# Fitting a minibinder to a phage protein

The surface this binder covers, on a phage protein from Enterobacterales, is a set of strands bordered by loops and a helix. The binder is an 84-residue miniprotein with three helices and a short strand.

Target sequence: MKTEMIIEKVIDAGLSVFEHENNGDFGDGVMHLTIVGGVRRVEFYPTTETVYANAVKGKFPVFKQKNAGITVAIRIAKSGV

Starting binder: SPYEDLAPHEVLARLAGVEPDVADQFMPRFFDFLPEVMRRRGINPDVIQLGTQDAFAEIVREYVRENLGEIRAAARAAAARRAQ

Modelled complex:
Amino acid sequence: MKTEMIIEKVIDAGLSVFEHENNGDFGDGVMHLTIVGGVRRVEFYPTTETVYANAVKGKFPVFKQKNAGITVAIRIAKSGV
Amino acid sequence: SPYEDLAPHEVLARLAGVEPDVADQFMPRFFDFLPEVMRRRGINPDVIQLGTQDAFAEIVREYVRENLGEIRAAARAAAARRAQ
């Protein structure tokens, strides 16, 4: 899925997204988006579709899932689980 | 916890002594490394949720320990390009 489509899906879900500068010193580089505006801040790596969210003390443990996809990222951002 | 407000690439950056954008280049490799570390620690590698931020940071530390030379080489290459 193209990064532009991922960003569009995040915005359509009512969330905000930051695109990190890609340091491509090792060839293809790394794409990394940060999703905010929900109950959890979510890190999303489009190439591997990896979803990560920091723990929220007393509320949510660390979340991590490789090959999860943008739909999971949005779910975690909006609901925490 | 000193890691509570840090994104995972920022945890890696702090532990390796490199800039966050350099550390971010290693995050896909770190996530590939993660199942083996979980298994060593007696954690089912299919577990999606991983306890506390400090527990996660310890796994990042193990990755940094095993890959520090490569991470620092990447940092030196990035610094050399900025000096041009």

The binder's strand pairs with target V62 and K64, its second helix crosses target H32, Y45 and Y52, and its third reaches target D25 and F26. All structures here are modelled, so every effect on binding is a prediction rather than a measurement. Each round mutates the reference, the best design so far.

## The strand and its adjoining loop

What happens with G to L at position 51, just after the binder's strand? The design ranks lower. Glycine makes a backbone hydrogen bond with target V62, while the leucine variant cannot be placed reliably on the target. Perhaps this loop needs glycine's small size or backbone freedom.

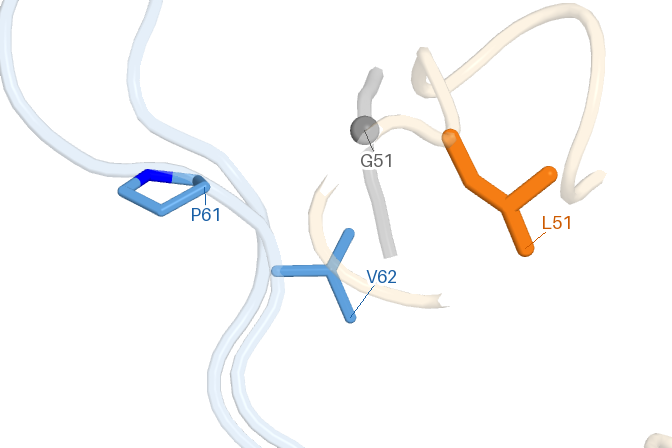
G to L at position 51 near target P61 and V62, with the old residue gray, the new one orange and the target's residues blue. Dashes in these pictures mark polar contacts in a single prediction; only those that persist from model to model count as bonds in the text.

And G to M at position 51? This is also inferior by the score, again with no dependable bound arrangement. Methionine is unbranched and flexible, so the difficulty probably goes beyond leucine's particular shape.

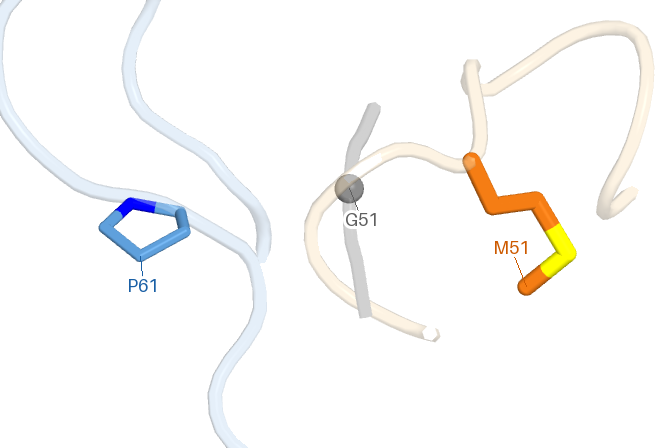
G to M at position 51, beside target P61.

How does Q to E at position 49, within the strand, fare? The modelled interaction gets stronger, and this becomes the reference. Both side chains rest against target P61. Elsewhere, binder D21 meets target N23, and binder F26 leaves target F26. Glutamate adds a charge at nearly the same size, but the contacts do not show why that helps.

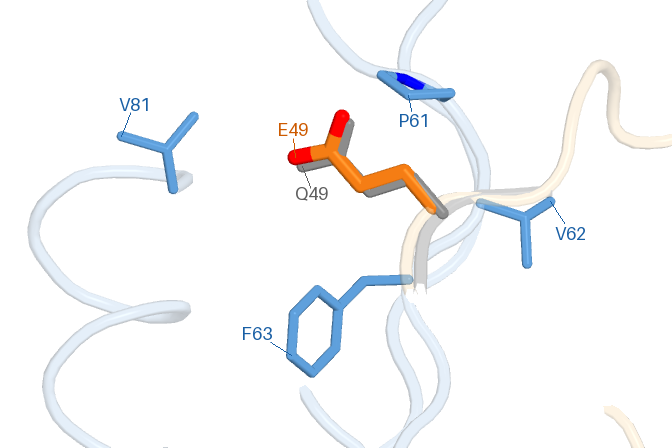
Q to E at position 49, with target P61, V62, F63 and V81.

## Across the binding face

What if we combine E to D at position 4, L to F at 34, E to S at 49 and R to H at 81? The set is computed to be unfavorable. Binder D4 loses a hydrogen bond to target N54, and binder S49 lets go of target P61. Binder F34 still lies against target K64, while binder H81 settles onto target D25. The lost contacts may outweigh the gains, but no single mutation can be blamed.

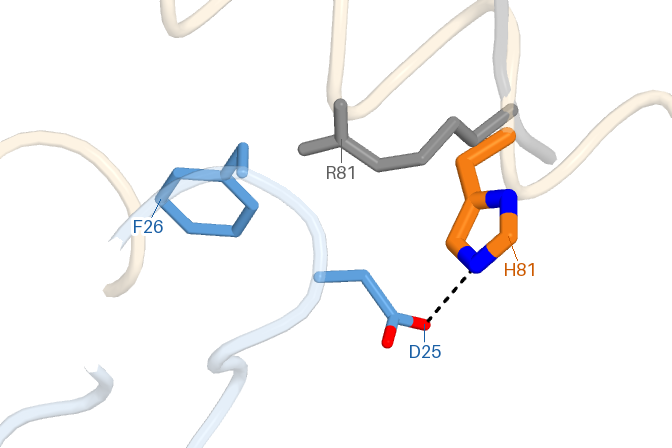
R to H at position 81, with target D25 and F26.

What does D to E at position 24, in the second helix, do? It is predicted to be harmless but no real help, so aspartate stays. Aspartate hydrogen-bonds to target H32 and Y45. The longer glutamate keeps the first bond, loses the second and leans on target V30, suggesting that the tyrosine bond is replaceable.

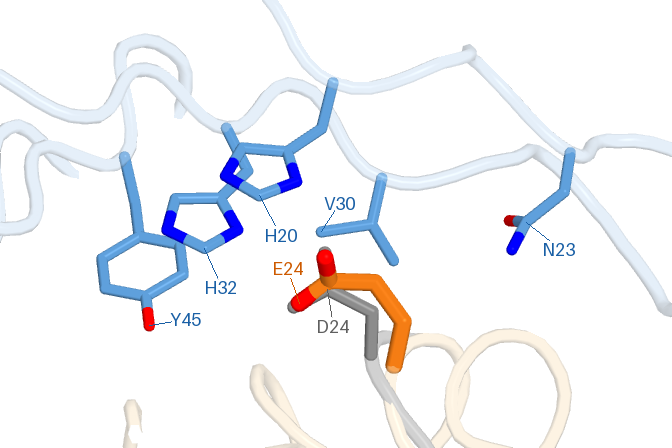
D to E at position 24, among target H20, N23, V30, H32 and Y45.

What about Q to E at position 53, early in the third helix? The modelled interaction gets much weaker. Glutamine hydrogen-bonds to target N54 and the backbone of target A55, whereas glutamate merely touches both. An amide can donate hydrogen bonds and a charged carboxylate cannot, which likely explains the loss.

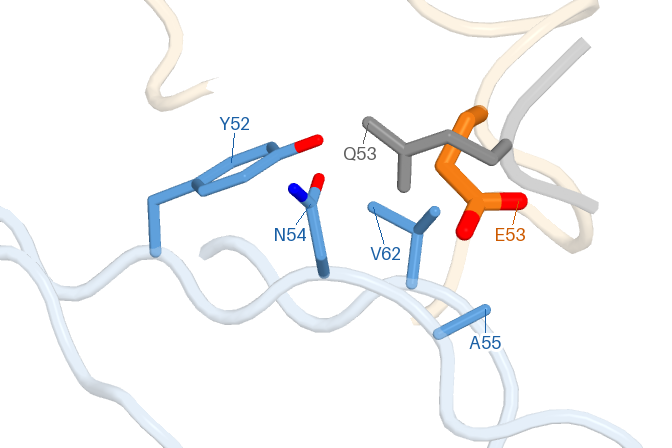
Q to E at position 53, with target Y52, N54, A55 and V62.

What follows from reversing a charge in the opening loop, E to K at position 4? The variant ranks lower. Its backbone hydrogen bond to target N54 survives. Binder D24 loses its bond to target Y45, but position 24 has given that up before at no net cost, so the cause is unclear.

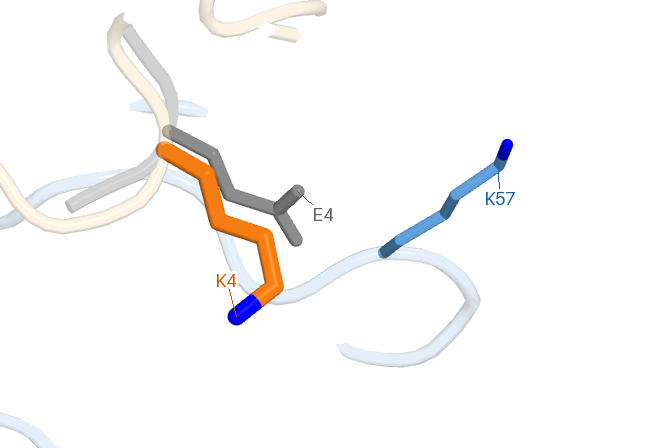
E to K at position 4, with target K57.

Back in the strand, how does E to D at position 49 compare? It is inferior by the score. Aspartate still touches target P61, but binder M38, P45 and V47 lose their hold on target K64. Since the charge is unchanged, glutamate's length or greater comfort in a strand may matter.

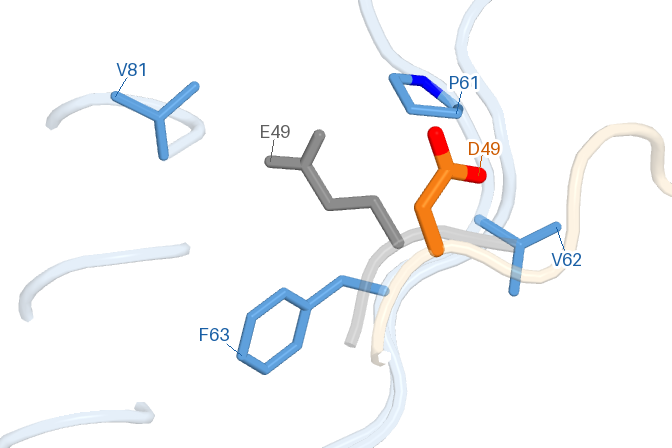
E to D at position 49, with target P61, V62, F63 and V81.

Where does R to K at position 81, late in the third helix, leave us? It is about level by the score, and arginine remains. Arginine only grazes target D25 in the reference, while lysine forms a salt bridge with it. An ion pair at the rim may gain little over contact with water.

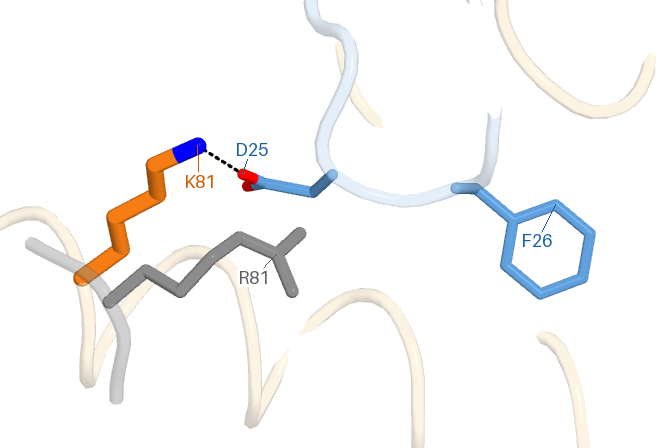
R to K at position 81, with target D25 and F26.

## Around the target's tyrosines and histidines

What comes of M to W at position 27, in the second helix? It is predicted to be very harmful. Methionine lies against target Y45, but with tryptophan the binder's placement becomes uncertain. The rigid double ring is probably too bulky for this space.

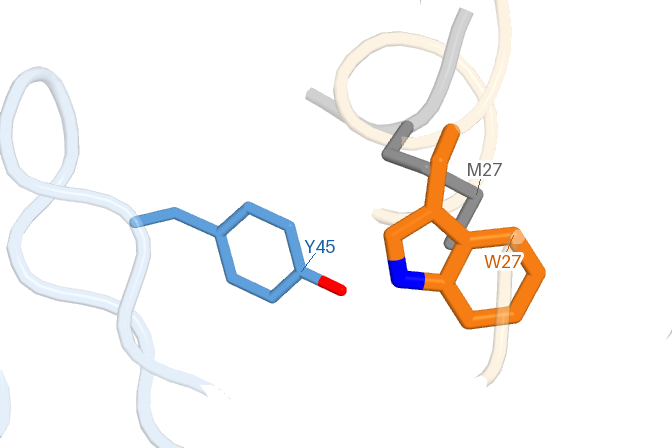
M to W at position 27, beside target Y45.

One turn along, what about F to Y at position 31? The design ranks far lower. Phenylalanine nestles among target Y45, T50, Y52 and K66, whereas the tyrosine variant yields no trustworthy complex. The added hydroxyl may crowd this site or be buried without a partner.

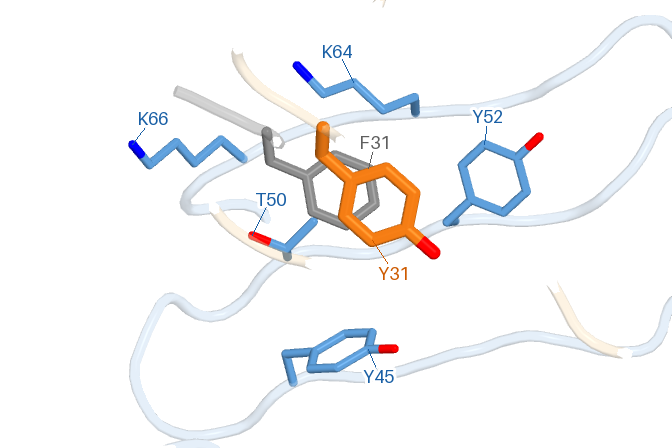
F to Y at position 31, among target Y45, T50, Y52, K64 and K66.

How does the opening loop take A to K at position 7? The mutation is computed to be favorable and joins E49 in the reference. Alanine touches only target E43, while lysine also reaches target H20, T34 and R41, and binder D5 gains a backbone hydrogen bond to that arginine. The broader contact, perhaps aided by the acidic E43, seems to outweigh the like charge of R41.

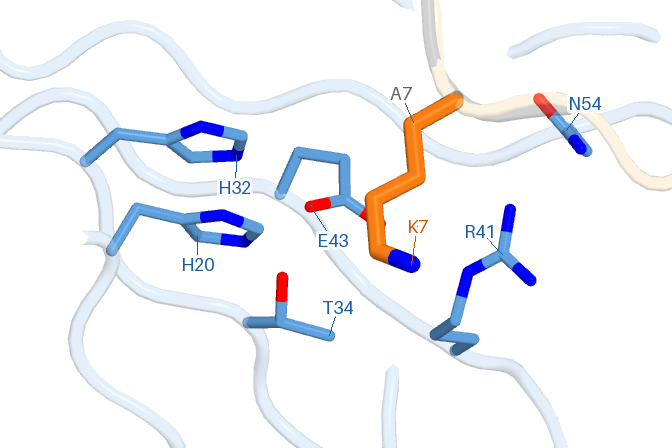
A to K at position 7, with target H20, H32, T34, R41, E43 and N54.

What happens with D to L at position 24? The modelled interaction gets much weaker. Leucine stays against target H32 but cannot hydrogen-bond to it or to target Y45, and binder K7, P8 and H9 shed contacts too. Since glutamate is tolerated without the tyrosine bond, a polar partner for target H32 looks like the important feature.

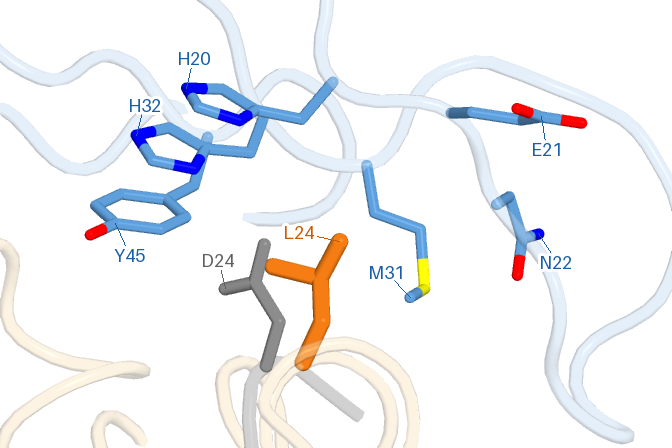
D to L at position 24, with target H20, E21, N22, M31, H32 and Y45.

And F to L at position 56, in the third helix? This is computed to be unfavorable. The ring presses on target Y52 and V62, while leucine only brushes target Y52 and N54. The smaller side chain apparently cannot fill the same space.

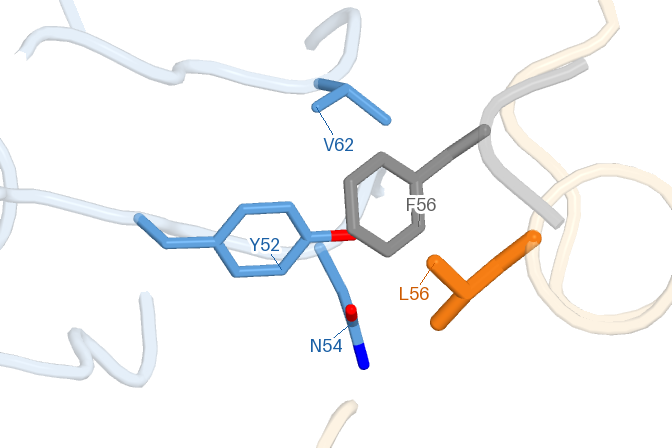
F to L at position 56, with target Y52, N54 and V62.

## Along the second helix

What does P to D at position 35 bring? It is predicted to be helpful and is carried into the reference. Proline has no lasting contact with the target, whereas aspartate forms salt bridges with target K64 and K66. These plausibly offset the contacts that binder M38, P45 and V47 lose with target K64. Removing a proline may also steady the helix.

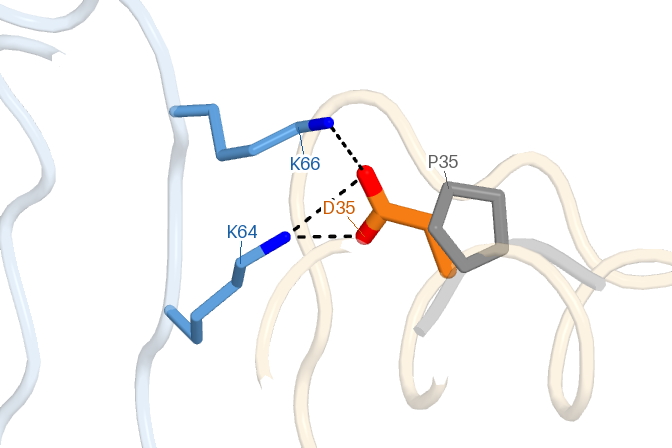
P to D at position 35, with target K64 and K66.

What if we combine D to H at position 24, M to I at 27, T to S at 52 and R to K at 81? The result is superior by the score and becomes the reference. Binder H24 keeps the hydrogen bond to target H32, gives up the one to Y45 and spreads onto target H20 and V30. Binder I27 rests on target Y45 as methionine does, binder S52 stays as marginal as threonine, and binder K81 gains contact with target D25. Histidine's wider contact may contribute, but the gain belongs to the set, and the lysine alone was neutral earlier.

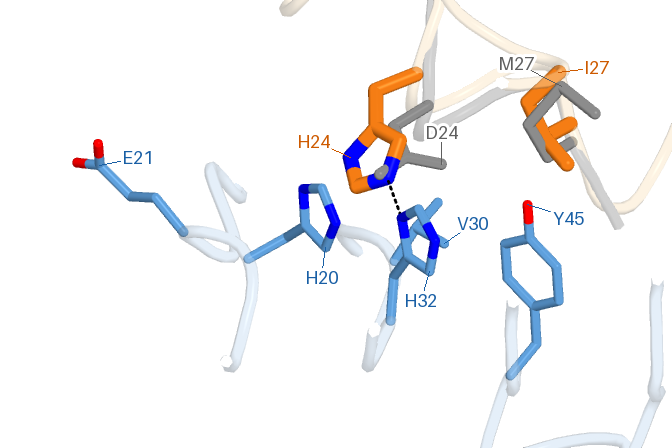
D to H at position 24 and M to I at position 27, with target H20, E21, V30, H32 and Y45.

## The whole interface

This last reference is the best design overall. It carries K7, H24, I27, D35, E49, S52 and K81, ranks far higher than the start, and has a confidently predicted interface.

Final binder: SPYEDLKPHEVLARLAGVEPDVAHQFIPRFFDFLDEVMRRRGINPDVIELGSQDAFAEIVREYVRENLGEIRAAARAAAAKRAQ

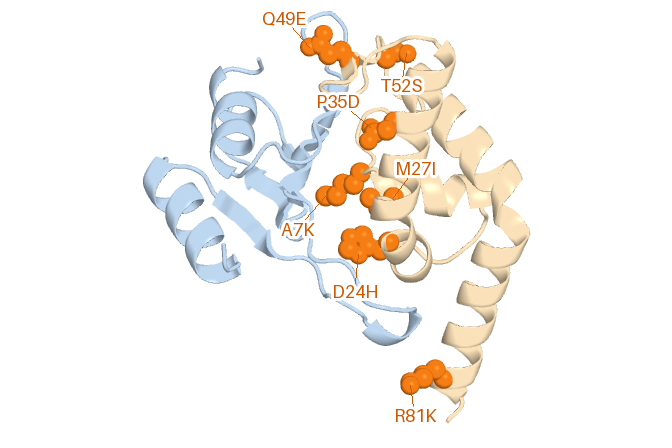
The final complex, with the target pale blue, the binder pale orange and the side chains that differ from the start as orange spheres.

So what does this target want from a binder? The predictions favor a strand whose positions 48 and 50 pair with target K64 and V62, with glutamate at 49 and glycine at 51. They favor phenylalanines at binder positions 31 and 56 against the target's tyrosines, and a medium-sized hydrophobic side chain at 27 against target Y45.

Around that core, they favor a side chain at 24 that hydrogen-bonds to target H32, glutamine at 53 for the backbone of target A55, aspartate at 35 facing target K64, and lysine at 7 stretching across target T34 and E43. Position 81 accepts arginine or lysine about equally. The changes they argue against most are tryptophan at 27, tyrosine at 31, leucine at 24 and glutamate at 53, followed by bulk at 51, smaller side chains at 49 or 56, and lysine at 4.